The binder covered a mostly helical face of the bacterial ribonuclease VapC, where exposed hydrophobic side chains lay among arginines and acidic loop residues.

Target sequence: MALRLSLDTSFLIDLQRERLKSERDGPAHRFLRRHADAELFLSTVALGEFAEGFADTEDAIVRAVREQHTLVAIDEATALTYAGILRRLRRSGRLIGTNDLWIGVSSLTHGLAVVTANPEHFRRIDGLHVIAHREQGP

Starting minibinder, 75 residues: SFIDFVSGLASRGSPDFEAFLLDFLIFAARELRSEGDPAAETIERLADEYVDAGGDPARDSSIIERFADFLRRRR

Helix 2 of the binder ran across the middle of this face, from target R19 and I61 past H29 and L32 to the H35–A38 loop. Helix 1 lay against target R63, A64, E67 and Q68, while helices 3 and 4 met target R24. All structures and binding outcomes here were computed, and none was measured. Every mutation refers to the binder and was made on the running best.

## Variant 1: D23E/R33H

After D23E/R33H, predicted affinity was about the same, so the starting design stayed. Binder E23 kept the hydrogen bond to target H29 but lost the salt bridge to R19. Binder H33 gave up the arginine's packing on target A36 and D37 and its salt bridge to D37. Apparently neither ion pair was essential.

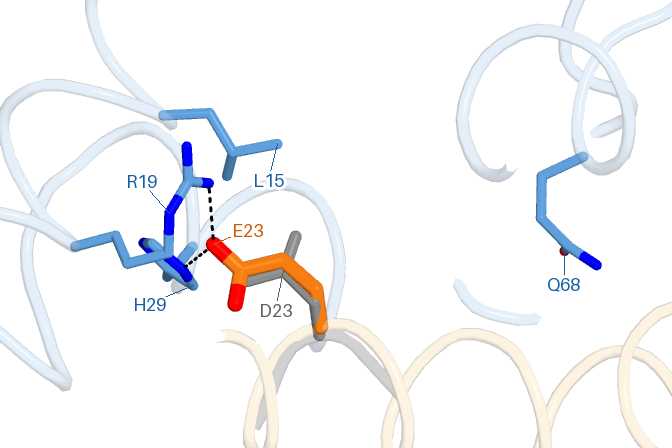
D23E near target L15, R19, H29 and Q68, with the old side chain gray, the new one orange and target residues blue. In every panel, a dashed line is a polar contact in that particular model; only those that persist from model to model count as bonds in the text.

## Variant 2: F2H/V51Y

F2H/V51Y gave no clear predicted gain or loss and was not kept. Binder H2 still lay against target E67 and Q68 but no longer reached A64. Binder Y51 retained valine's packing on target R24, D25 and R33 and added a hydrogen bond to D25, without any net benefit for the pair.

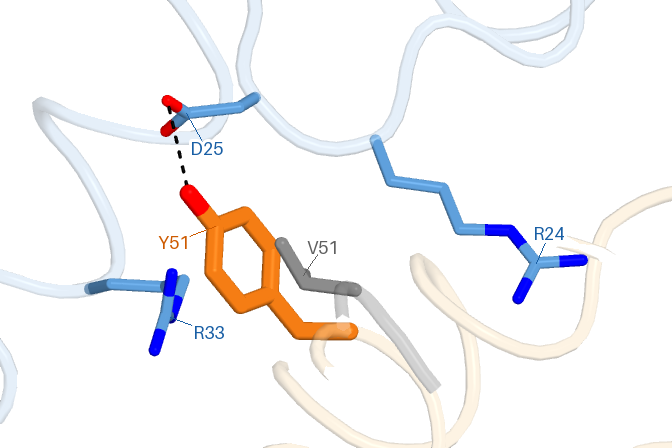
V51Y with target R24, D25 and R33.

## Variant 3: F20V

With F20V, the modelled complex formed about as readily, and the running best stood. The phenylalanine had rested on target R19 and I61, which the shorter valine only grazed. That ring seemed to contribute little.

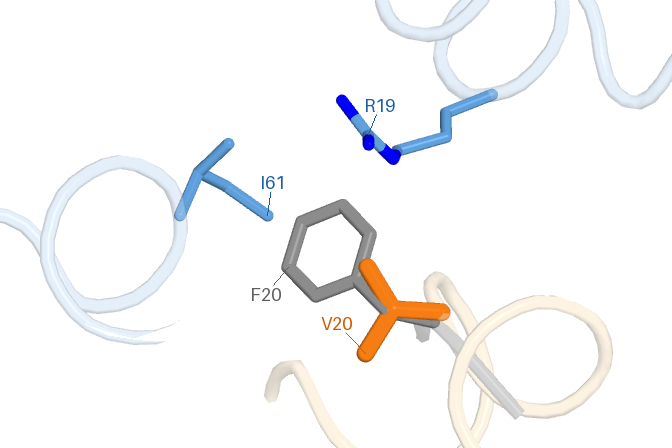
F20V with target R19 and I61.

## Variant 4: F2G/V51L

F2G/V51L came out roughly flat in predicted affinity and was dropped. Glycine removed nearly all of binder F2's contact with target A64, E67 and Q68, while leucine covered the same target residues as V51. Binder D48 also lost its salt bridge to target R33. Unless these effects offset one another, both positions were forgiving.

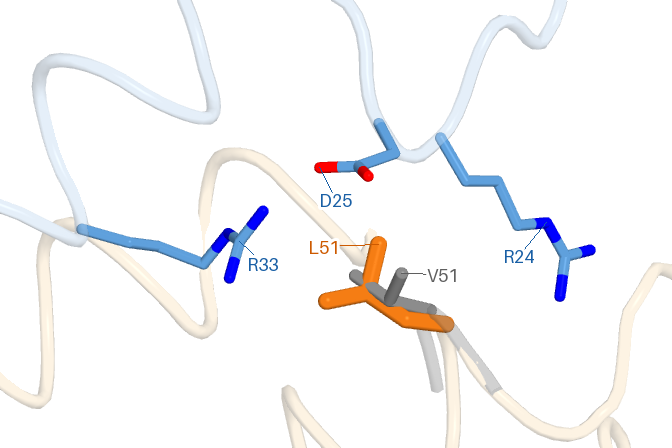
V51L with target R24, D25 and R33.

## Variant 5: R12D/D69E

Predicted binding by R12D/D69E resembled that of the running best, which remained in place. Neither position had a lasting contact with the target before or after, which probably explains why even a charge reversal went unnoticed.

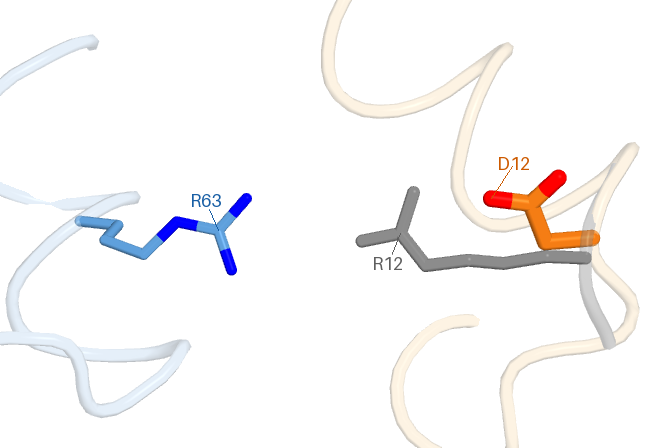
R12D with target R63.

## Variant 6: R33P

After R33P, predicted affinity was far lower, and the mutation was discarded. Binder R33 had touched target A36 and D37, but this variant could not be placed reliably. Since H33 had shed those contacts harmlessly in variant 1, the likelier cause was the backbone: proline lacks an amide hydrogen and could have distorted helix 2.

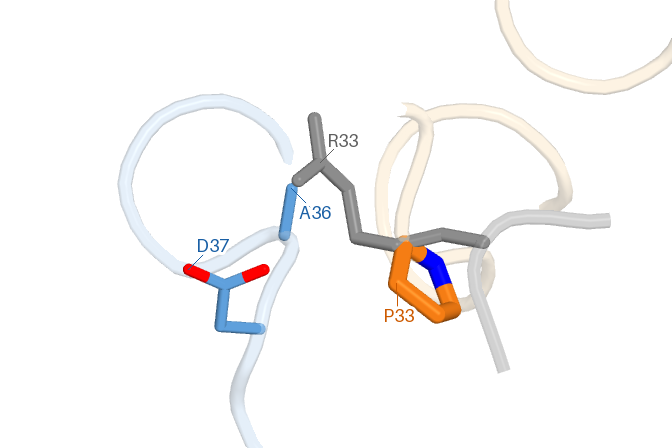
R33P near target A36 and D37, with the variant laid onto the earlier design's pose.

## Variant 7: R30Y/R33W

R30Y/R33W brought a large predicted loss and was rejected. Binder R30 had hydrogen-bonded to the backbone of target H35 and A38 and packed on A36 and L40, with binder R33 alongside. No dependable pose emerged with the aromatics. Crowding at the loop was plausible, but the pair could not show which mutation was responsible.

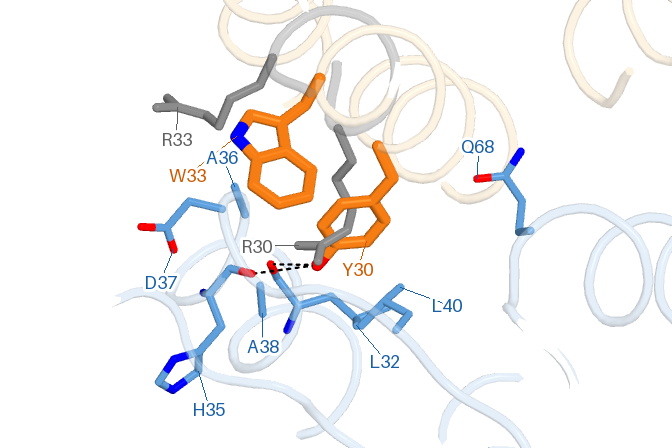
R30Y/R33W with target L32, H35, A36, D37, A38, L40 and Q68.

## Variant 8: D60S

With D60S, the complex was predicted to form more readily, and this became the running best. Binder D60's salt bridge to target R24 gave way to a hydrogen bond from serine. A small neutral partner may have satisfied the arginine at a lower desolvation cost, though the contacts alone did not explain the gain.

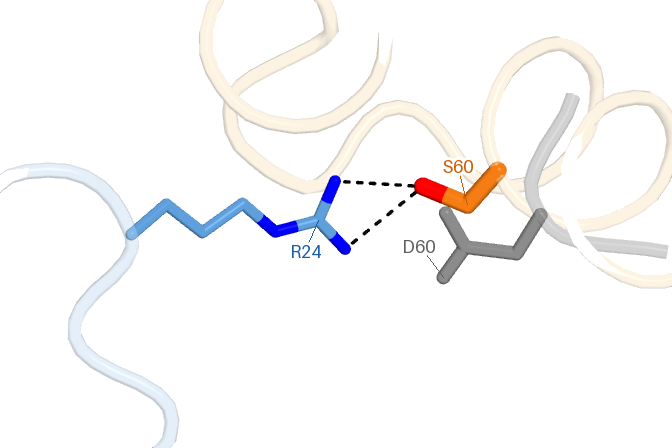
D60S with target R24.

## Variant 9: R30Y/Y50F

Predicted affinity went up for R30Y/Y50F, and both mutations were carried forward. Binder Y30 hydrogen-bonded to the backbone of target L32 and H35 and packed on L32, H35, A36, A38 and L40, a broader footprint than arginine's. Tyrosine plausibly suited a site offering both nonpolar surface and backbone partners.

Binder F50 lost the hydroxyl's hydrogen bond to target R24 but kept its packing and backbone hydrogen bond there. Elsewhere, binder G54 gained a backbone hydrogen bond to target R24, and binder R33 lost its salt bridge to D37. Neither mutation could be credited alone, but the result cast suspicion on R33W in variant 7.

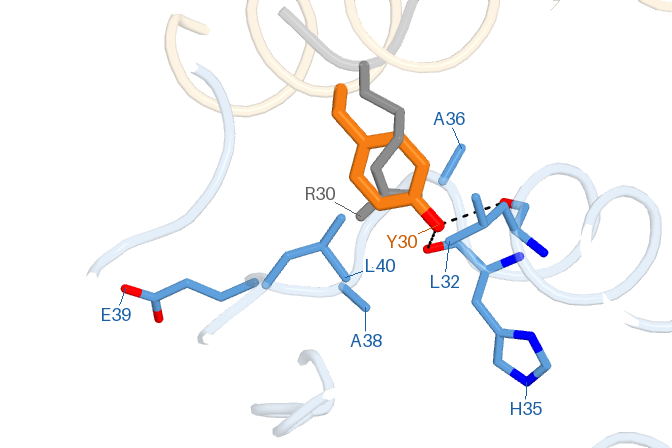
R30Y with target L32, H35, A36, A38, E39 and L40.

## Variant 10: F20N/E41A

Binding by F20N/E41A was predicted to roughly match the running best, so it was not adopted. Binder N20 packed on target R19 and I61 as phenylalanine had, and binder F24 picked up target A64. Position 41 made no stable contact either way. Once more, position 20 did not seem to need a ring.

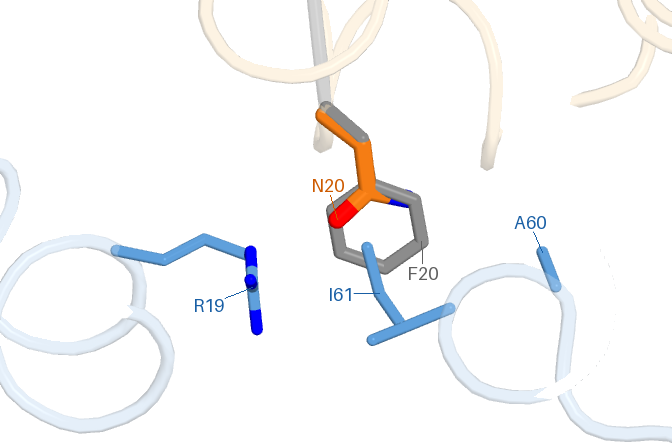
F20N with target R19, A60 and I61.

## Variant 11: R33Y

After R33Y, the expected affinity was much lower, and the running best was unchanged. Binder R33 had by then only been packing on target A36 and D37, yet tyrosine left no credible pose. Together with the tryptophan result, this suggested that large rigid rings fitted poorly here, whereas flexible arginine and the smaller histidine could be accommodated.

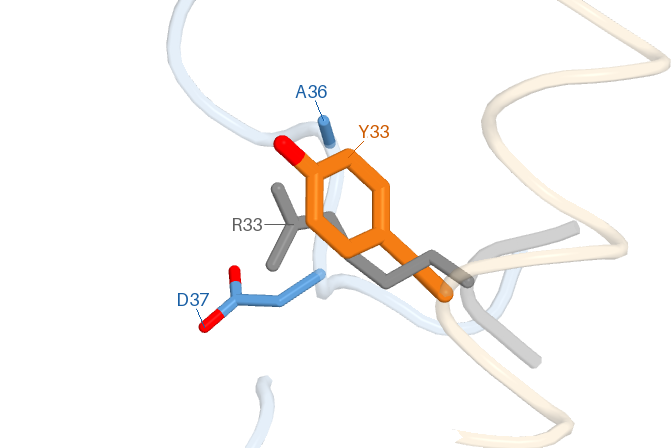
R33Y near target A36 and D37, with the variant laid onto the earlier design's pose.

## Variant 12: D16E/D23Q

D16E/D23Q produced a predicted loss and was set aside. Binder D16 had packed on target A60, and D23 had engaged target R19 and H29. The binder now sat differently, with E16 making no steady contact and Q23 meeting target Q16, G53 and F54. Losing the charge at 23, which glutamate had preserved in variant 1, may have mattered, but D16E could not be excluded.

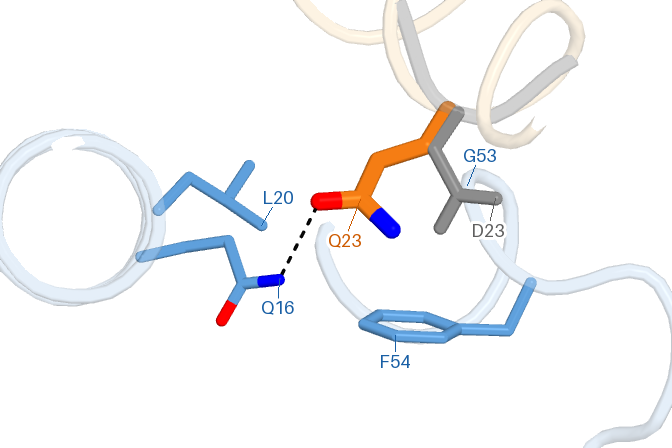
D23Q with target Q16, L20, G53 and F54, with the old binder laid onto the new pose.

## Variant 13: F27T/V51Y

With F27T/V51Y, the modelled complex formed far less readily, and neither mutation was kept. Binder F27 had packed on target L32 and Q68, and V51 on target R24, D25 and R33. No convincing pose remained. As V51Y had been tolerated in variant 2, F27T was the likelier cause: threonine offers little nonpolar surface and is a poor helix former.

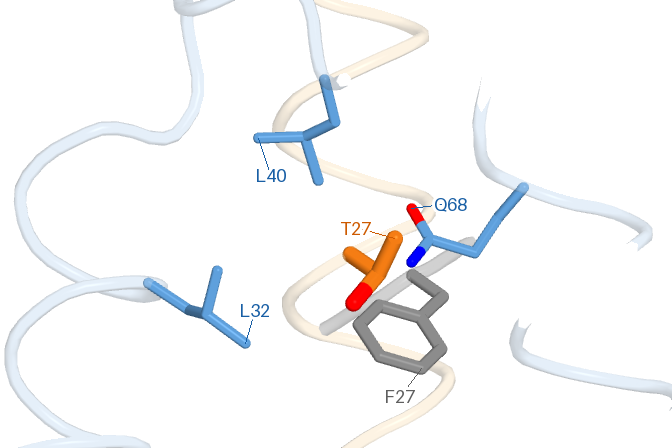
F27T near target L32, L40 and Q68, with the variant laid onto the earlier design's pose.

## Variant 14: L22R/E44G

Predicted affinity fell sharply for L22R/E44G, which was discarded. Binder L22 had rested on target R24 and H29, and E44 on target A36, but the variant had no trustworthy placement. Arginine would have brought positive charge up against target R24, and glycine could have loosened helix 3. Either might account for the result.

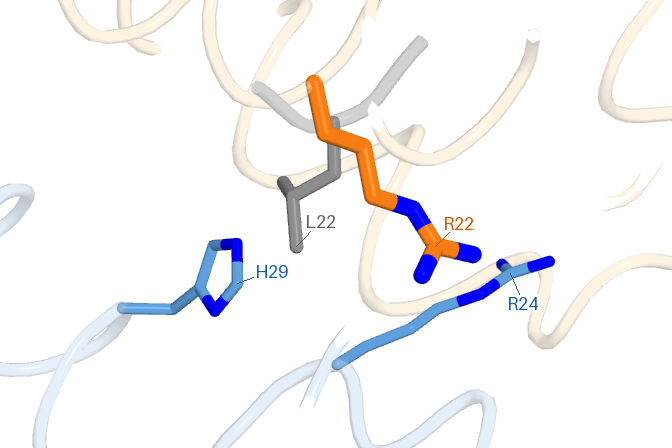
L22R near target R24 and H29, with the variant laid onto the earlier design's pose.

## Variant 15: F20N/G54S

Predicted binding by F20N/G54S surpassed that of the running best, and it took over. Binder N20 still packed on target R19 and I61. Binder S54, in a loop, lost glycine's backbone hydrogen bond to target R24 and only brushed S22 and R24. Meanwhile, binder D23 gained packing on target I61, and F24 and F27 on target A64, although F27 left L32.

F20N had been neutral alongside E41A, which pointed toward G54S or the combination. The serine's own contacts did not explain the improvement.

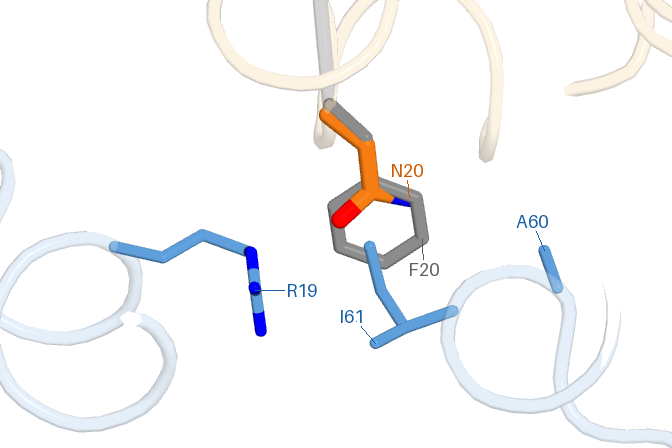
F20N with target R19, A60 and I61.

## Variant 16: F27K/E31R

After F27K/E31R, computed affinity was far lower, and the pair was rejected. Binder F27 had covered target A64, Q68 and H69, while E31 had scarcely reached Q68. The variant yielded no reliable pose. Both substitutions at 27 had now accompanied large losses, suggesting a need for hydrophobic bulk, though the charge reversal at 31 may have contributed.

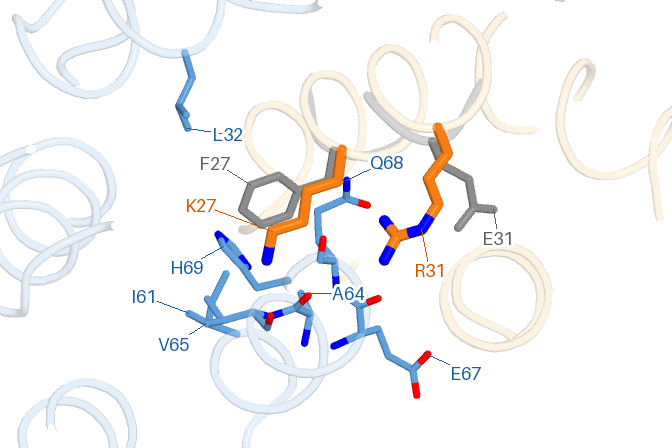
F27K/E31R near target L32, I61, A64, V65, E67, Q68 and H69, with the variant laid onto the earlier design's pose.

## Variant 17: F50W

F50W was about level in predicted affinity, so F50 stayed. Tryptophan kept the same packing and backbone hydrogen bond with target R24. Aromatic rings stack well against arginine, and the larger one apparently added nothing.

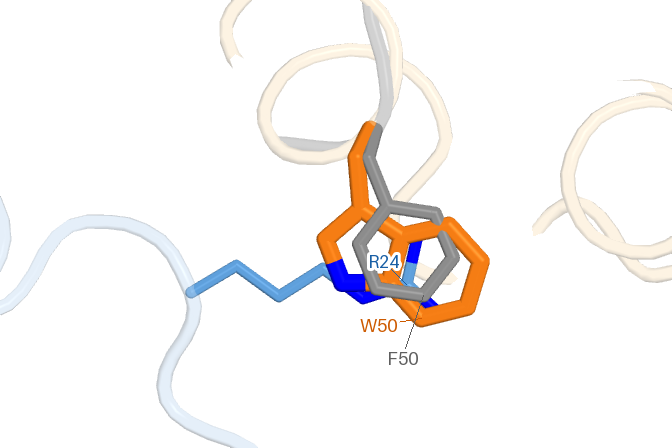
F50W with target R24.

## Variant 18: L22S

With L22S, the complex was predicted to form less readily, and leucine was retained. Binder S22 hydrogen-bonded to target H29 but gave up leucine's packing on R24 and H29. Neighboring binder D23 also stopped packing on target H29 and I61. The new polar contact seemed a poor exchange for that nonpolar cover.

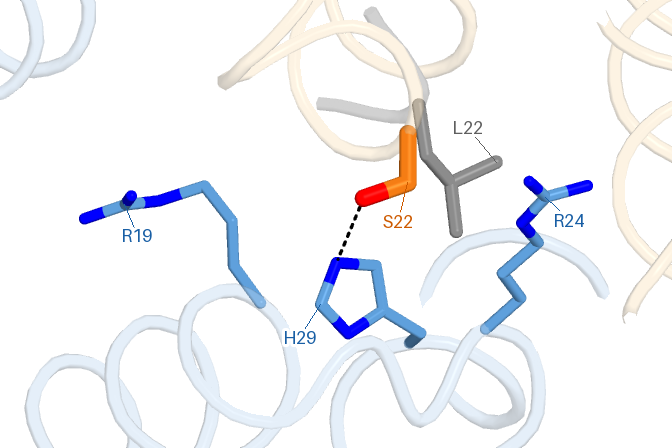
L22S with target R19, R24 and H29.

## Variant 19: F5Y/D48S

Predicted affinity dropped steeply for F5Y/D48S, and it was not kept. Binder F5 had packed on target A60, R63 and A64, and D48 had formed a salt bridge with target R33. The binder moved to another pose, with Y5 on target K21 and S48 just reaching target A55. That salt bridge had vanished harmlessly in variant 4, hinting that the added hydroxyl fitted badly, but neither mutation was tested alone.

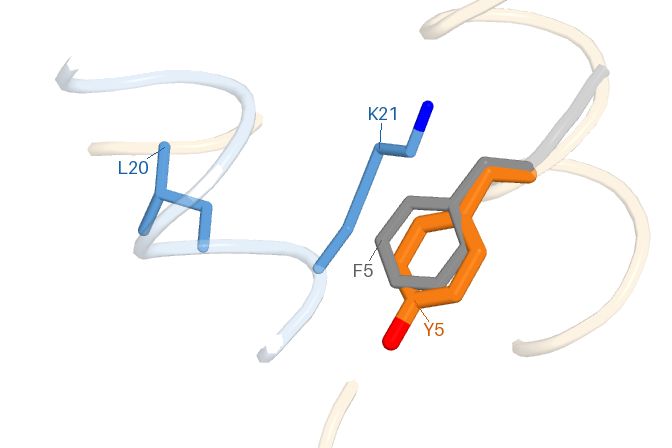
F5Y with target L20 and K21, with the old binder laid onto the new pose.

## What this target favors

The overall best was variant 15, carrying F20N/R30Y/Y50F/G54S/D60S. It had a confidently modelled interface and was predicted to bind far better than the starting design.

Final sequence: SFIDFVSGLASRGSPDFEANLLDFLIFAAYELRSEGDPAAETIERLADEFVDASGDPARSSSIIERFADFLRRRR

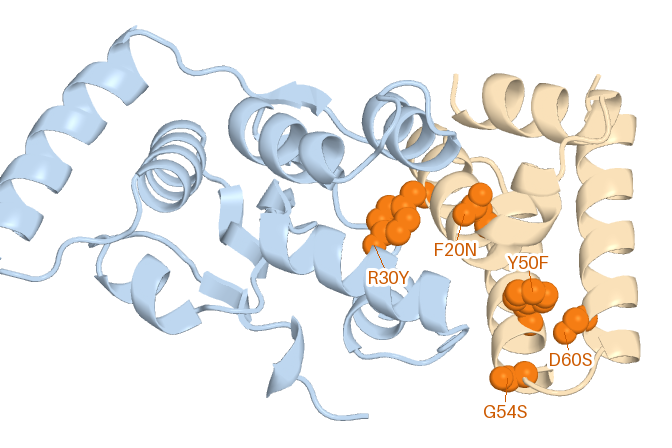
The final complex, with the target pale blue, the binder pale orange and side chains that differ from the start as orange spheres.

The predictions favored an interface carried by binder helix 2: leucine at 22 against target R24 and H29, an acid at 23 near target R19 and H29, phenylalanine at 27 over target A64, Q68 and H69, and tyrosine at 30 against target L32 and the H35–A38 loop. On the flanks, they favored binder F5 on target A60, R63 and A64, and an aromatic at 50 and serine at 60 beside target R24. Of these preferences, only those at 22 and 60 rested on single mutations that changed the outcome. Binder positions 2, 20 and 51 appeared permissive, and the best design paired N20 with S54.

The clearest things to avoid were proline or a large aromatic at binder position 33 and serine at 22. Paired mutations also argued against arginine at 22, polar or charged residues at 27, removing the acid at 23, and combining F5Y with D48S.